Designing a minibinder for a Hint domain protein

The target is a Hedgehog/Intein (Hint) domain-containing protein from Rhodobacterales.

Target sequence: MSYAKLQSPLGGSDLGTPSGLRPLSGVEATAEVLTRKGYKAADQLSSRDDVITRDKGILSIRDITRRTERSRMVRFAAEALGTDRPEQDLVLPARQLVLVRDWRAEALFGRHEAYVQAAALIDDQYITDDGMHQIDCVQIWLEAPSVLYVRGMEVLSAHGFDAALQPQT

Starting binder sequence: MKKKKKKGGLSKEEKELLKELEALKKENKEIREKMAEVWERLVKQGIDDEDDEEYRKLSKKYQKVARKIFKVMQKLEKVRRQ

Predicted structure:
């Protein structure tokens, strides 16, 4: 089971190509996610919502799973990864995969784009360690892992490494 | 003793930064490969990577090297703009 979803949606060899601890999807419950009807807080999402994705257009939410945890958080200053990425300061869990489409992807992987954990993007200037937070995380399951917009930040939805946390359907 | 020259081509400073960057990228790749090996073992054993000391140390080292790469890249950008 643990190997079933090691493939990256962007054609990398797998999501197990590490940039830190095991990737784990999740956005903080109050973070806003772009849907067909505009931005909604993650804790207000349900299987009746459609999200806008960068790579697959508009997709229906298949399932929402939640967890409460102490999580290391990473603060991204507005536009740290490019115009409107994020649109305003955003804090993400350290293990959340972020789509990187700039010089960092080339520098780390020799690619135009790559998924990189938030913690691996810390530069102590625009992207900083925000310490440990007690957070409620929301995981968003789509027909396939796809790139969500969270206050403009491009982050990967639930994926194969989250499978151990996925409810049995 | 050694002087730096800034001409229309690559300066000594830019050449040194490019050399440092290449070394860091190689180190980063080697750490990433070792992490993948360890991670595969942990998954097979059902061990949470957060609880494994070897993997935690590799993860920290990878991220420190990545941070150095970013700093070198930022310096290169500044040198190339001037």
């Amino acid at each position: 089971m643990s190997y079933a979803k090691l493939q990256s949606p962007l054609g990398g060899s797998d999501l197990g190509t590490p940039s830190g601890l095991r990737p784990l999807s999740g956005v903080e419950a109050t973070a806003e996610v772009l849907t067909r009807k505009g931005y909604k807080a993650a804790d207000q999402l349900s299987s009746r919502d459609d999200v806008i994705t960068r790579d697959k257009g508009i997709l229906s939410i298949r399932d929402i799973t939640r967890r409460t945890e102490r999580s290391r958080m990473v603060r991204f200053a507005a536009e740290a990864l490019g115009t409107d990425r994020p649109e305003q300061d955003l804090v993400l869990p350290a293990r959340q995969l972020v789509l990187v489409r700039d010089w960092r992807a080339e520098a780390l992987f020799g690619r135009h784009e790559a998924y990189v954990q938030a913690a691996a993007l810390i530069d102590d200037q625009y992207i900083t360690d925000d310490g440990m937070h007690q957070i409620d995380c929301v995981q968003i399951w789509l027909e396939a892992p796809s790139v969500l917009y969270v206050r403009g930040m491009e982050v990967l939805s639930a994926h194969g490494f989250d499978a151990a946390l996925q409810p049995q359907t | 003793m050694k002087k730096k020259k800034k001409k229309g081509g690559l300066s000594k400073e830019e050449k040194e930064l490019l050399k440092e960057l290449e070394a860091l990228k190689k180190e980063n790749k080697e750490i990433r490969e070792k992490m993948a090996e360890v991670w595969e073992r942990l998954v097979k054993q059902g061990i949470d990577d957060e609880d494994d000391e070897e993997y935690r140390k590799l993860s920290k080292k990878y991220q420190k090297v990545a941070r150095k790469i970013f700093k070198v890249m930022q310096k290169l950008e500044k040198v190339r703009r001037q």

Every structure and outcome here is a computational prediction, and none has been confirmed by experiment.

The first variant makes the binder mutations D48->S + Y55->M + R67->Y. D48, in the loop between the binder's helices, has no steady contact. On helix 2, Y55 touches target G20 and L21, while R67 meets target I122 and D124, close to the like-charged R72. Does predicted binding go up, go down or stay flat? Far down, with no reliable pose. Losing Y55's backbone hydrogen bond or R67's salt bridge could be responsible.

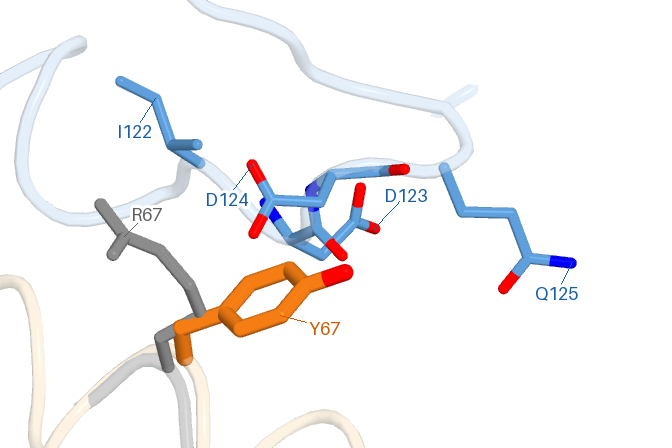
R67->Y near target I122 and D124, overlaid on the earlier pose, with the old side chain gray, the new one orange and target residues blue. The close-ups each come from a single predicted structure, whose polar contacts are dashed; the text counts only contacts that most of the models share.

In N28->D + D48->T + F70->M, the same loop position changes along with N28, which grazes target L108 from helix 1, and F70, which sits on helix 2 among target W103, R104, L108, L121 and D123. What is the predicted consequence? Greatly reduced binding. The binder cannot be placed with confidence, and no single mutation can be blamed.

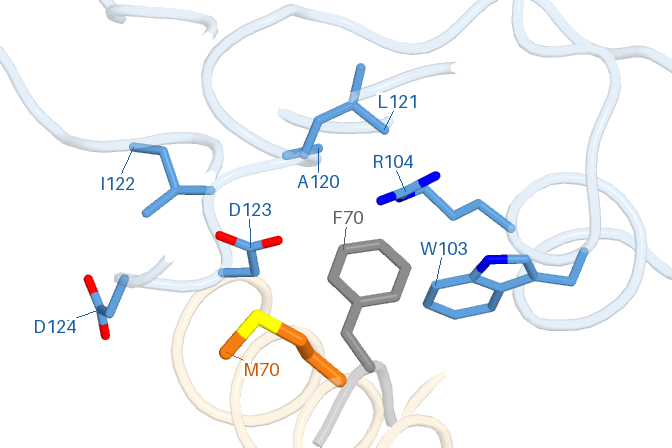
F70->M among target W103, R104, L121 and D123, overlaid on the earlier pose.

E50->L + S59->E + Q63->M replaces a loop residue salt-bridged to target R95 and two helix 2 residues that hydrogen-bond to the target backbone, at L21 and S19 respectively. Does this variant hold on more tightly? Seemingly not; its predicted grip loosens sharply, leaving no dependable pose. Lost polar contacts may matter, as may crowding where glutamate replaces the small serine.

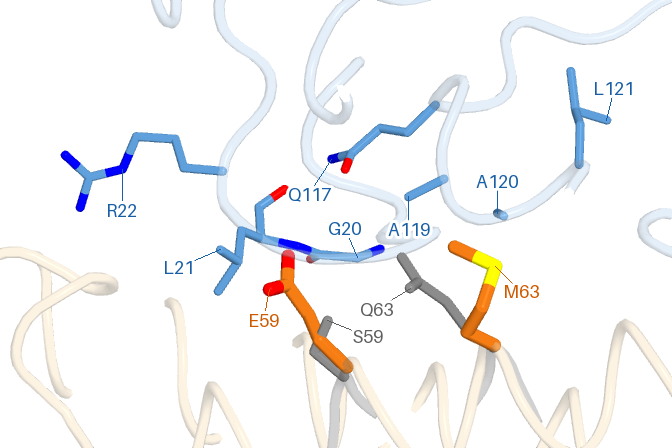
S59->E + Q63->M near target L21, A119 and A120, overlaid on the earlier pose.

E50->D alone shortens the side chain that pairs with target R95 while keeping its charge. Is computed binding up, down or flat? Steeply down, and the pose is uncertain. A shorter reach may matter in this particular design, but there are no trustworthy contacts to show it.

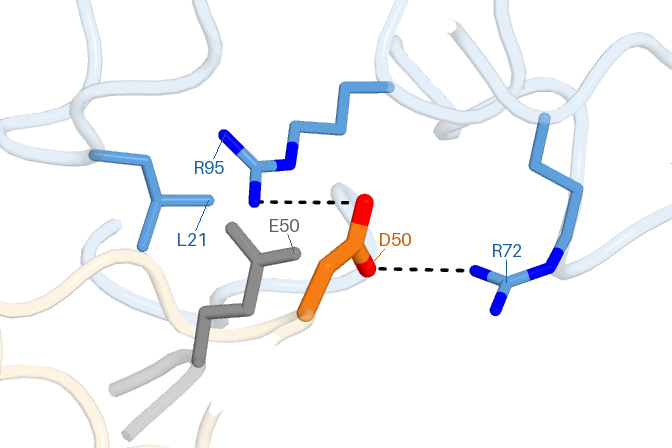
E50->D with target L21, R72 and R95.

A66->V enlarges a helix 2 residue that just brushes target L108 and A120. How does modelled binding respond? It is much reduced. Valine rests against target L108, but binder S59 and Q63 lose their hydrogen bonds to the target backbone, and Q63 leaves target A119. The added bulk probably props the helix away from the surface.

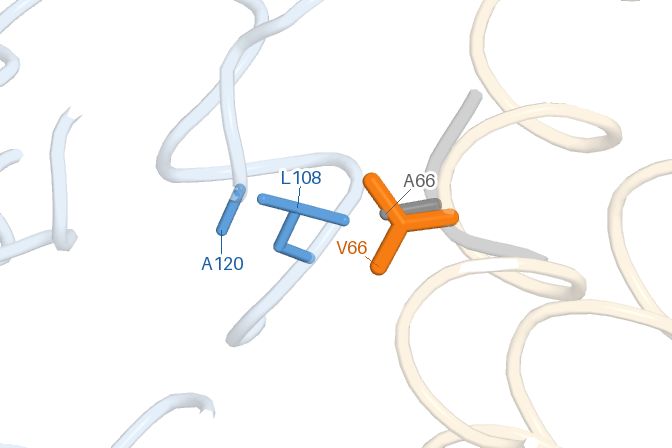
A66->V beside target L108 and A120.

I69->V trims a helix 2 residue lying at the edge of contact with target A107 and L108. Is the hold any tighter? Apparently not; it is predicted to be far looser, with no settled pose. Isoleucine's faint contacts do not explain so large a loss.

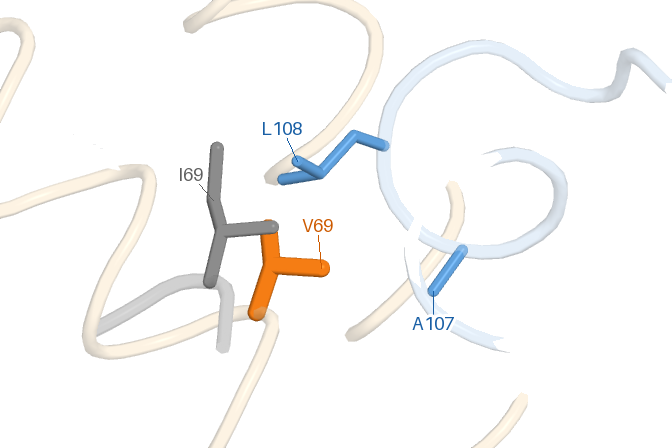
I69->V beside target A107 and L108.

N28->Y + M35->A + F70->Y alters N28 near target L108, M35 on helix 1 against target P18 and G20, and F70 in the patch around target W103. Does predicted binding rise, fall or stay level? It falls a long way, and no convincing pose emerges. Alanine may leave a gap, or either tyrosine may fit poorly.

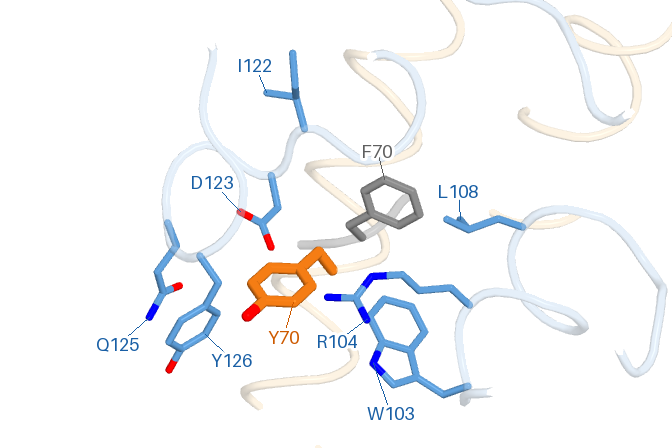
F70->Y among target W103, R104, L108 and D123.

E50->Y + Y62->M + F70->Y puts the same tyrosine in different company, also replacing the acid paired with target R95 and a helix 2 ring lying on target S19. What happens to computed binding? It weakens greatly. The binder adopts a different pose, with Y50 hydrogen-bonding to target Q117 and touching A119, M62 on target L108, and Y70 on target W103. These contacts seemingly cannot make up for the original arrangement.

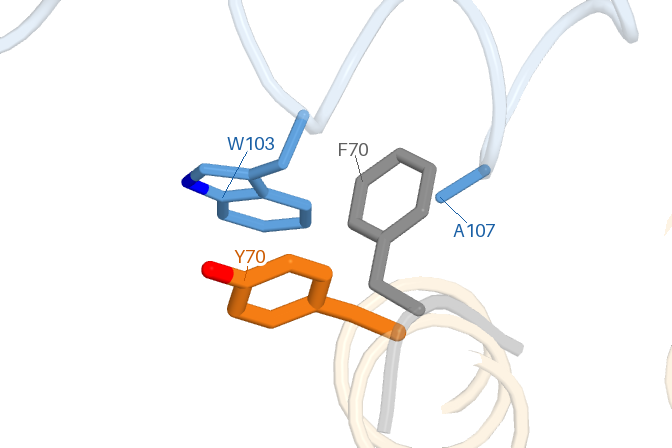
F70->Y with target W103 and A107, the old binder overlaid on the new pose.

Next comes K25->V + K44->G + Q74->E. On helix 1, K25 forms a salt bridge with target E106 and touches A107, while K44 has no lasting partner. On helix 2, Q74 skims target D123 and Q125. Does this variant grip harder? It seems not; the modelled grip is far weaker and the placement unreliable. The lost salt bridge, a glycine in a helix and an acid near target D123 are all plausible causes.

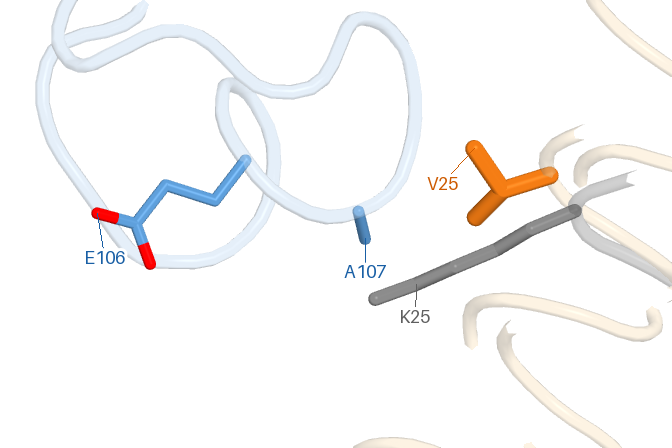
K25->V beside target E106 and A107.

K25->N changes only the lysine facing target E106 and A107. Which way does predicted binding move, if at all? Sharply down, again without a credible pose. Asparagine, like valine, is short and uncharged, which suggests that lysine's reach and positive charge matter here.

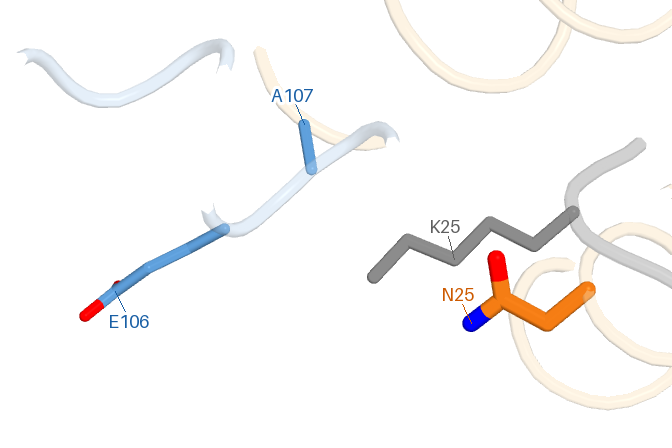
K25->N beside target E106 and A107.

E40->I + E50->T + F70->L changes a helix 1 residue with no regular contact, the partner of target R95, and the ring beside target W103. What is the expected effect on binding? A large reduction. The pose is too uncertain to read, though threonine cannot keep the salt bridge and leucine may fill the ring's place poorly.

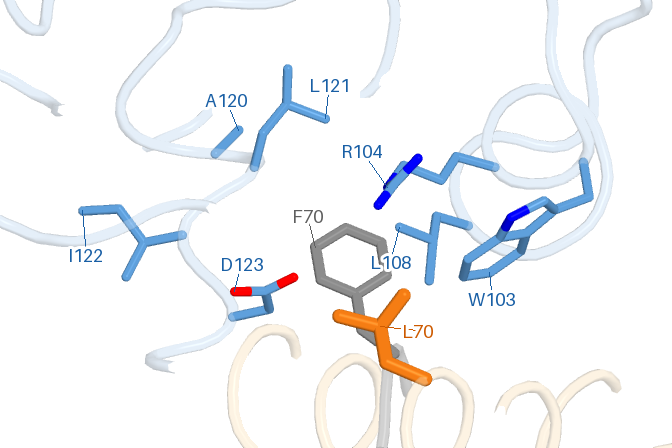
F70->L among target W103, R104, L108 and L121.

Q74->W, still made on the starting sequence, puts a large ring where glutamine hardly reaches target D123 and Q125. Does it hold the target more tightly? Seemingly yes; predicted binding improves, and this variant becomes the working design. Tryptophan lies against target W103 and Y126 and hydrogen-bonds to D123. Its indole offers both a broad aromatic face and an NH donor, which likely suits this mixed patch.

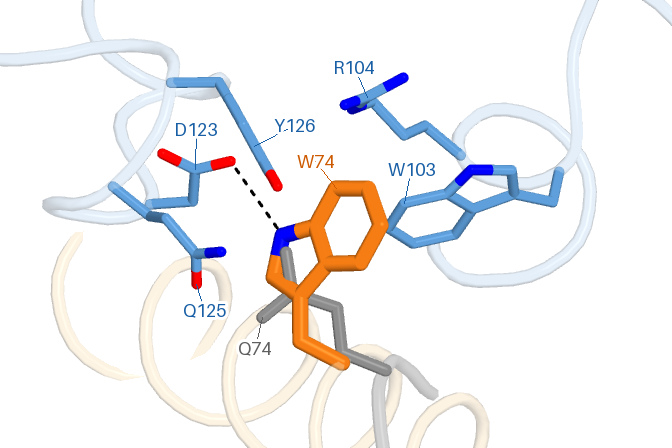
Q74->W among target W103, D123 and Y126.

Consider V43->E + D49->P + K71->I. In the working design, V43 on helix 1 has no steady partner, loop residue D49 touches target L21 and hydrogen-bonds to the backbone of target R22, and K71 on helix 2 salt-bridges to target D124. Is modelled binding up, down or flat? Far down. None of the new residues keeps a stable contact, and the pose shifts, gaining contacts at target L108 but losing some at P18 and G20. Removing polar anchors from both the loop and the helix may let the binder slide.

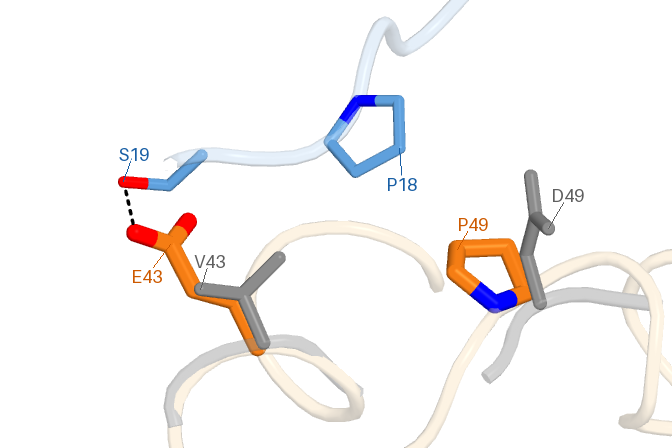
V43->E + D49->P with target P18 and S19, the old binder overlaid on the new pose.

A36->S + V43->P + R56->K revisits V43, along with A36 on helix 1 and R56 on helix 2, which graze target P18 and L21 respectively. What follows for predicted binding? It drops heavily. The new residues make no lasting contacts and the binder shifts. Its D48 gains a salt bridge to target R95, but its R32 leaves target T17 and P18, and its W39 leaves target Y3. Proline may distort helix 1, although it is not tested alone.

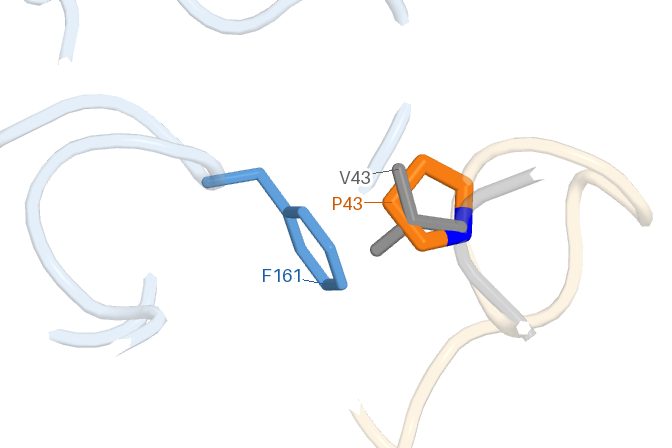
V43->P with target F161, the old binder overlaid on the new pose.

In D48->E + Q63->E + F70->N, the original D48 only brushes target L165, Q63 meets target S19, A119 and A120, and F70 fills the patch around target W103 and L121. Is the grip tighter? Apparently so; computed binding improves, and all three mutations join W74 in the working design.

Binder E48 salt-bridges to target R22, touches A164 and hydrogen-bonds to the backbone of L165. Binder E63 pairs with target R72, perhaps offsetting the repulsion from binder R67. Binder N70 hydrogen-bonds to the target backbone at A120, L121 and I122, a role that suits an amide's donor and acceptor groups. Together these probably outweigh some lost packing at target T17 and P18, but the credit cannot be divided.

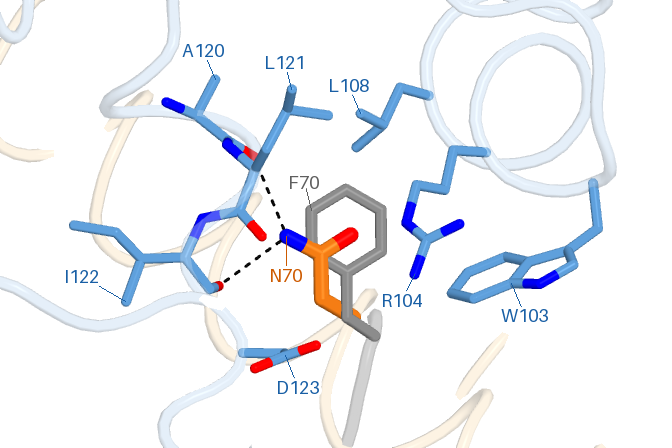
F70->N among target W103, A120, L121 and I122.

E50->D is now made on this working design, where E50 both leans on target R95 and forms a salt bridge with it. Does predicted binding go up, go down or stay flat? Roughly flat, so E50 stays. Aspartate keeps the salt bridge, while contacts elsewhere are traded around target G20 and L21. The same mutation is very costly in the starting design, so the contacts added since may make the interface more forgiving.

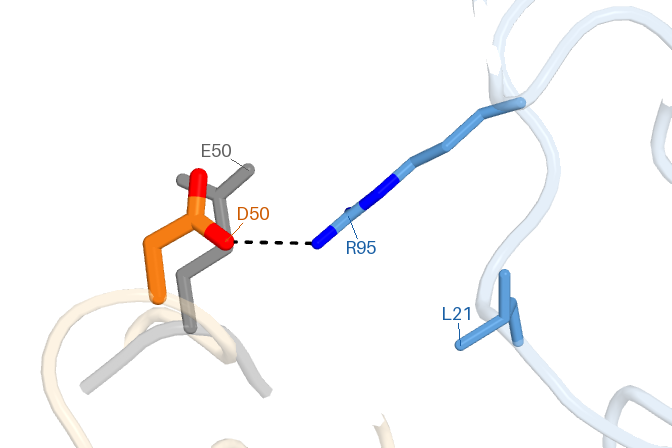
E50->D with target L21 and R95.

Y62->F removes the hydroxyl from a ring resting on target S19, G20 and A120. What does that do to modelled binding? It is essentially unaltered, and Y62 stays. Phenylalanine still touches target S19 and A120 and exchanges G20 for F109, suggesting that the hydroxyl contributes little.

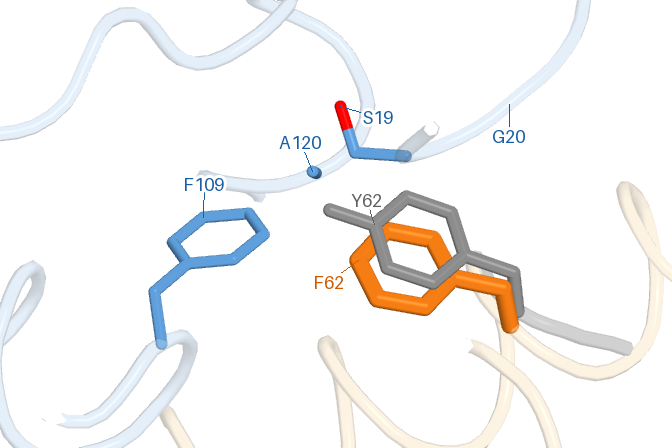
Y62->F among target S19, G20, F109 and A120.

D49->Y replaces a loop acid that touches target L21 and holds target R22 through both a salt bridge and a backbone hydrogen bond. Does this variant cling more tightly? Seemingly not; its predicted grip loosens greatly. Tyrosine touches target G20, L21 and R22 and hydrogen-bonds to the backbone of the latter two, but the salt bridge is gone, and binder W39, Y55 and M73 each lose packing. A compact negative charge appears more useful here than extra surface.

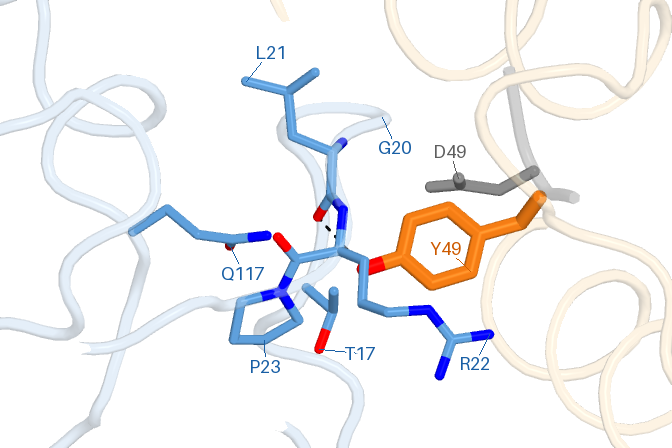
D49->Y near target G20, L21 and R22, the old binder overlaid on the new pose.

The best design overall carries D48->E + Q63->E + F70->N + Q74->W. It is predicted to bind far better than the start, with a confidently modelled interface.

Final binder sequence: MKKKKKKGGLSKEEKELLKELEALKKENKEIREKMAEVWERLVKQGIEDEDDEEYRKLSKKYEKVARKINKVMWKLEKVRRQ

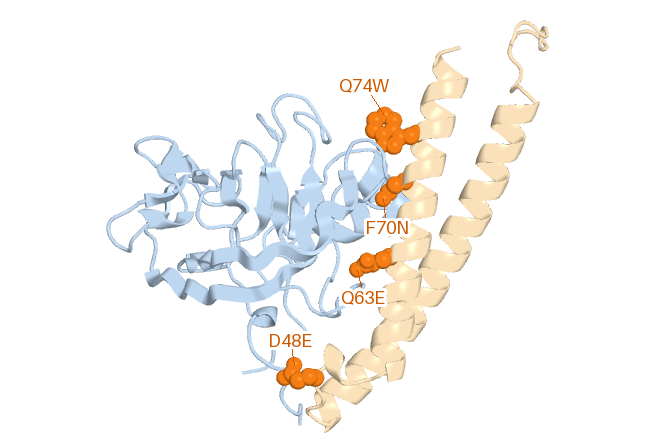
The whole final complex, with the target pale blue, the binder pale orange and the side chains that differ from the start as orange spheres.

What, then, does this target want from a binder? The predictions favor matched charges: an acidic loop with E48 and D49 facing target R22 and an acid at 50 facing target R95, then E63 for target R72, K25 for target E106, and R67 and K71 for target D124. They favor tryptophan at binder position 74 against target W103 and Y126 and, in company with E48 and E63, an asparagine at 70 that reaches the target backbone. Binder M35, W39, Y55, S59 and either tyrosine or phenylalanine at 62 cover the target loop from T17 to R22, while binder N28 and R32 hydrogen-bond to the backbone of target L108.

In the backgrounds tried, the predictions argue against removing the binder's charge at 25 or 49, enlarging A66, trimming I69 and, more tentatively, placing proline in helix 1. They favor new contacts that leave the binder well seated, since a local gain can cost more elsewhere.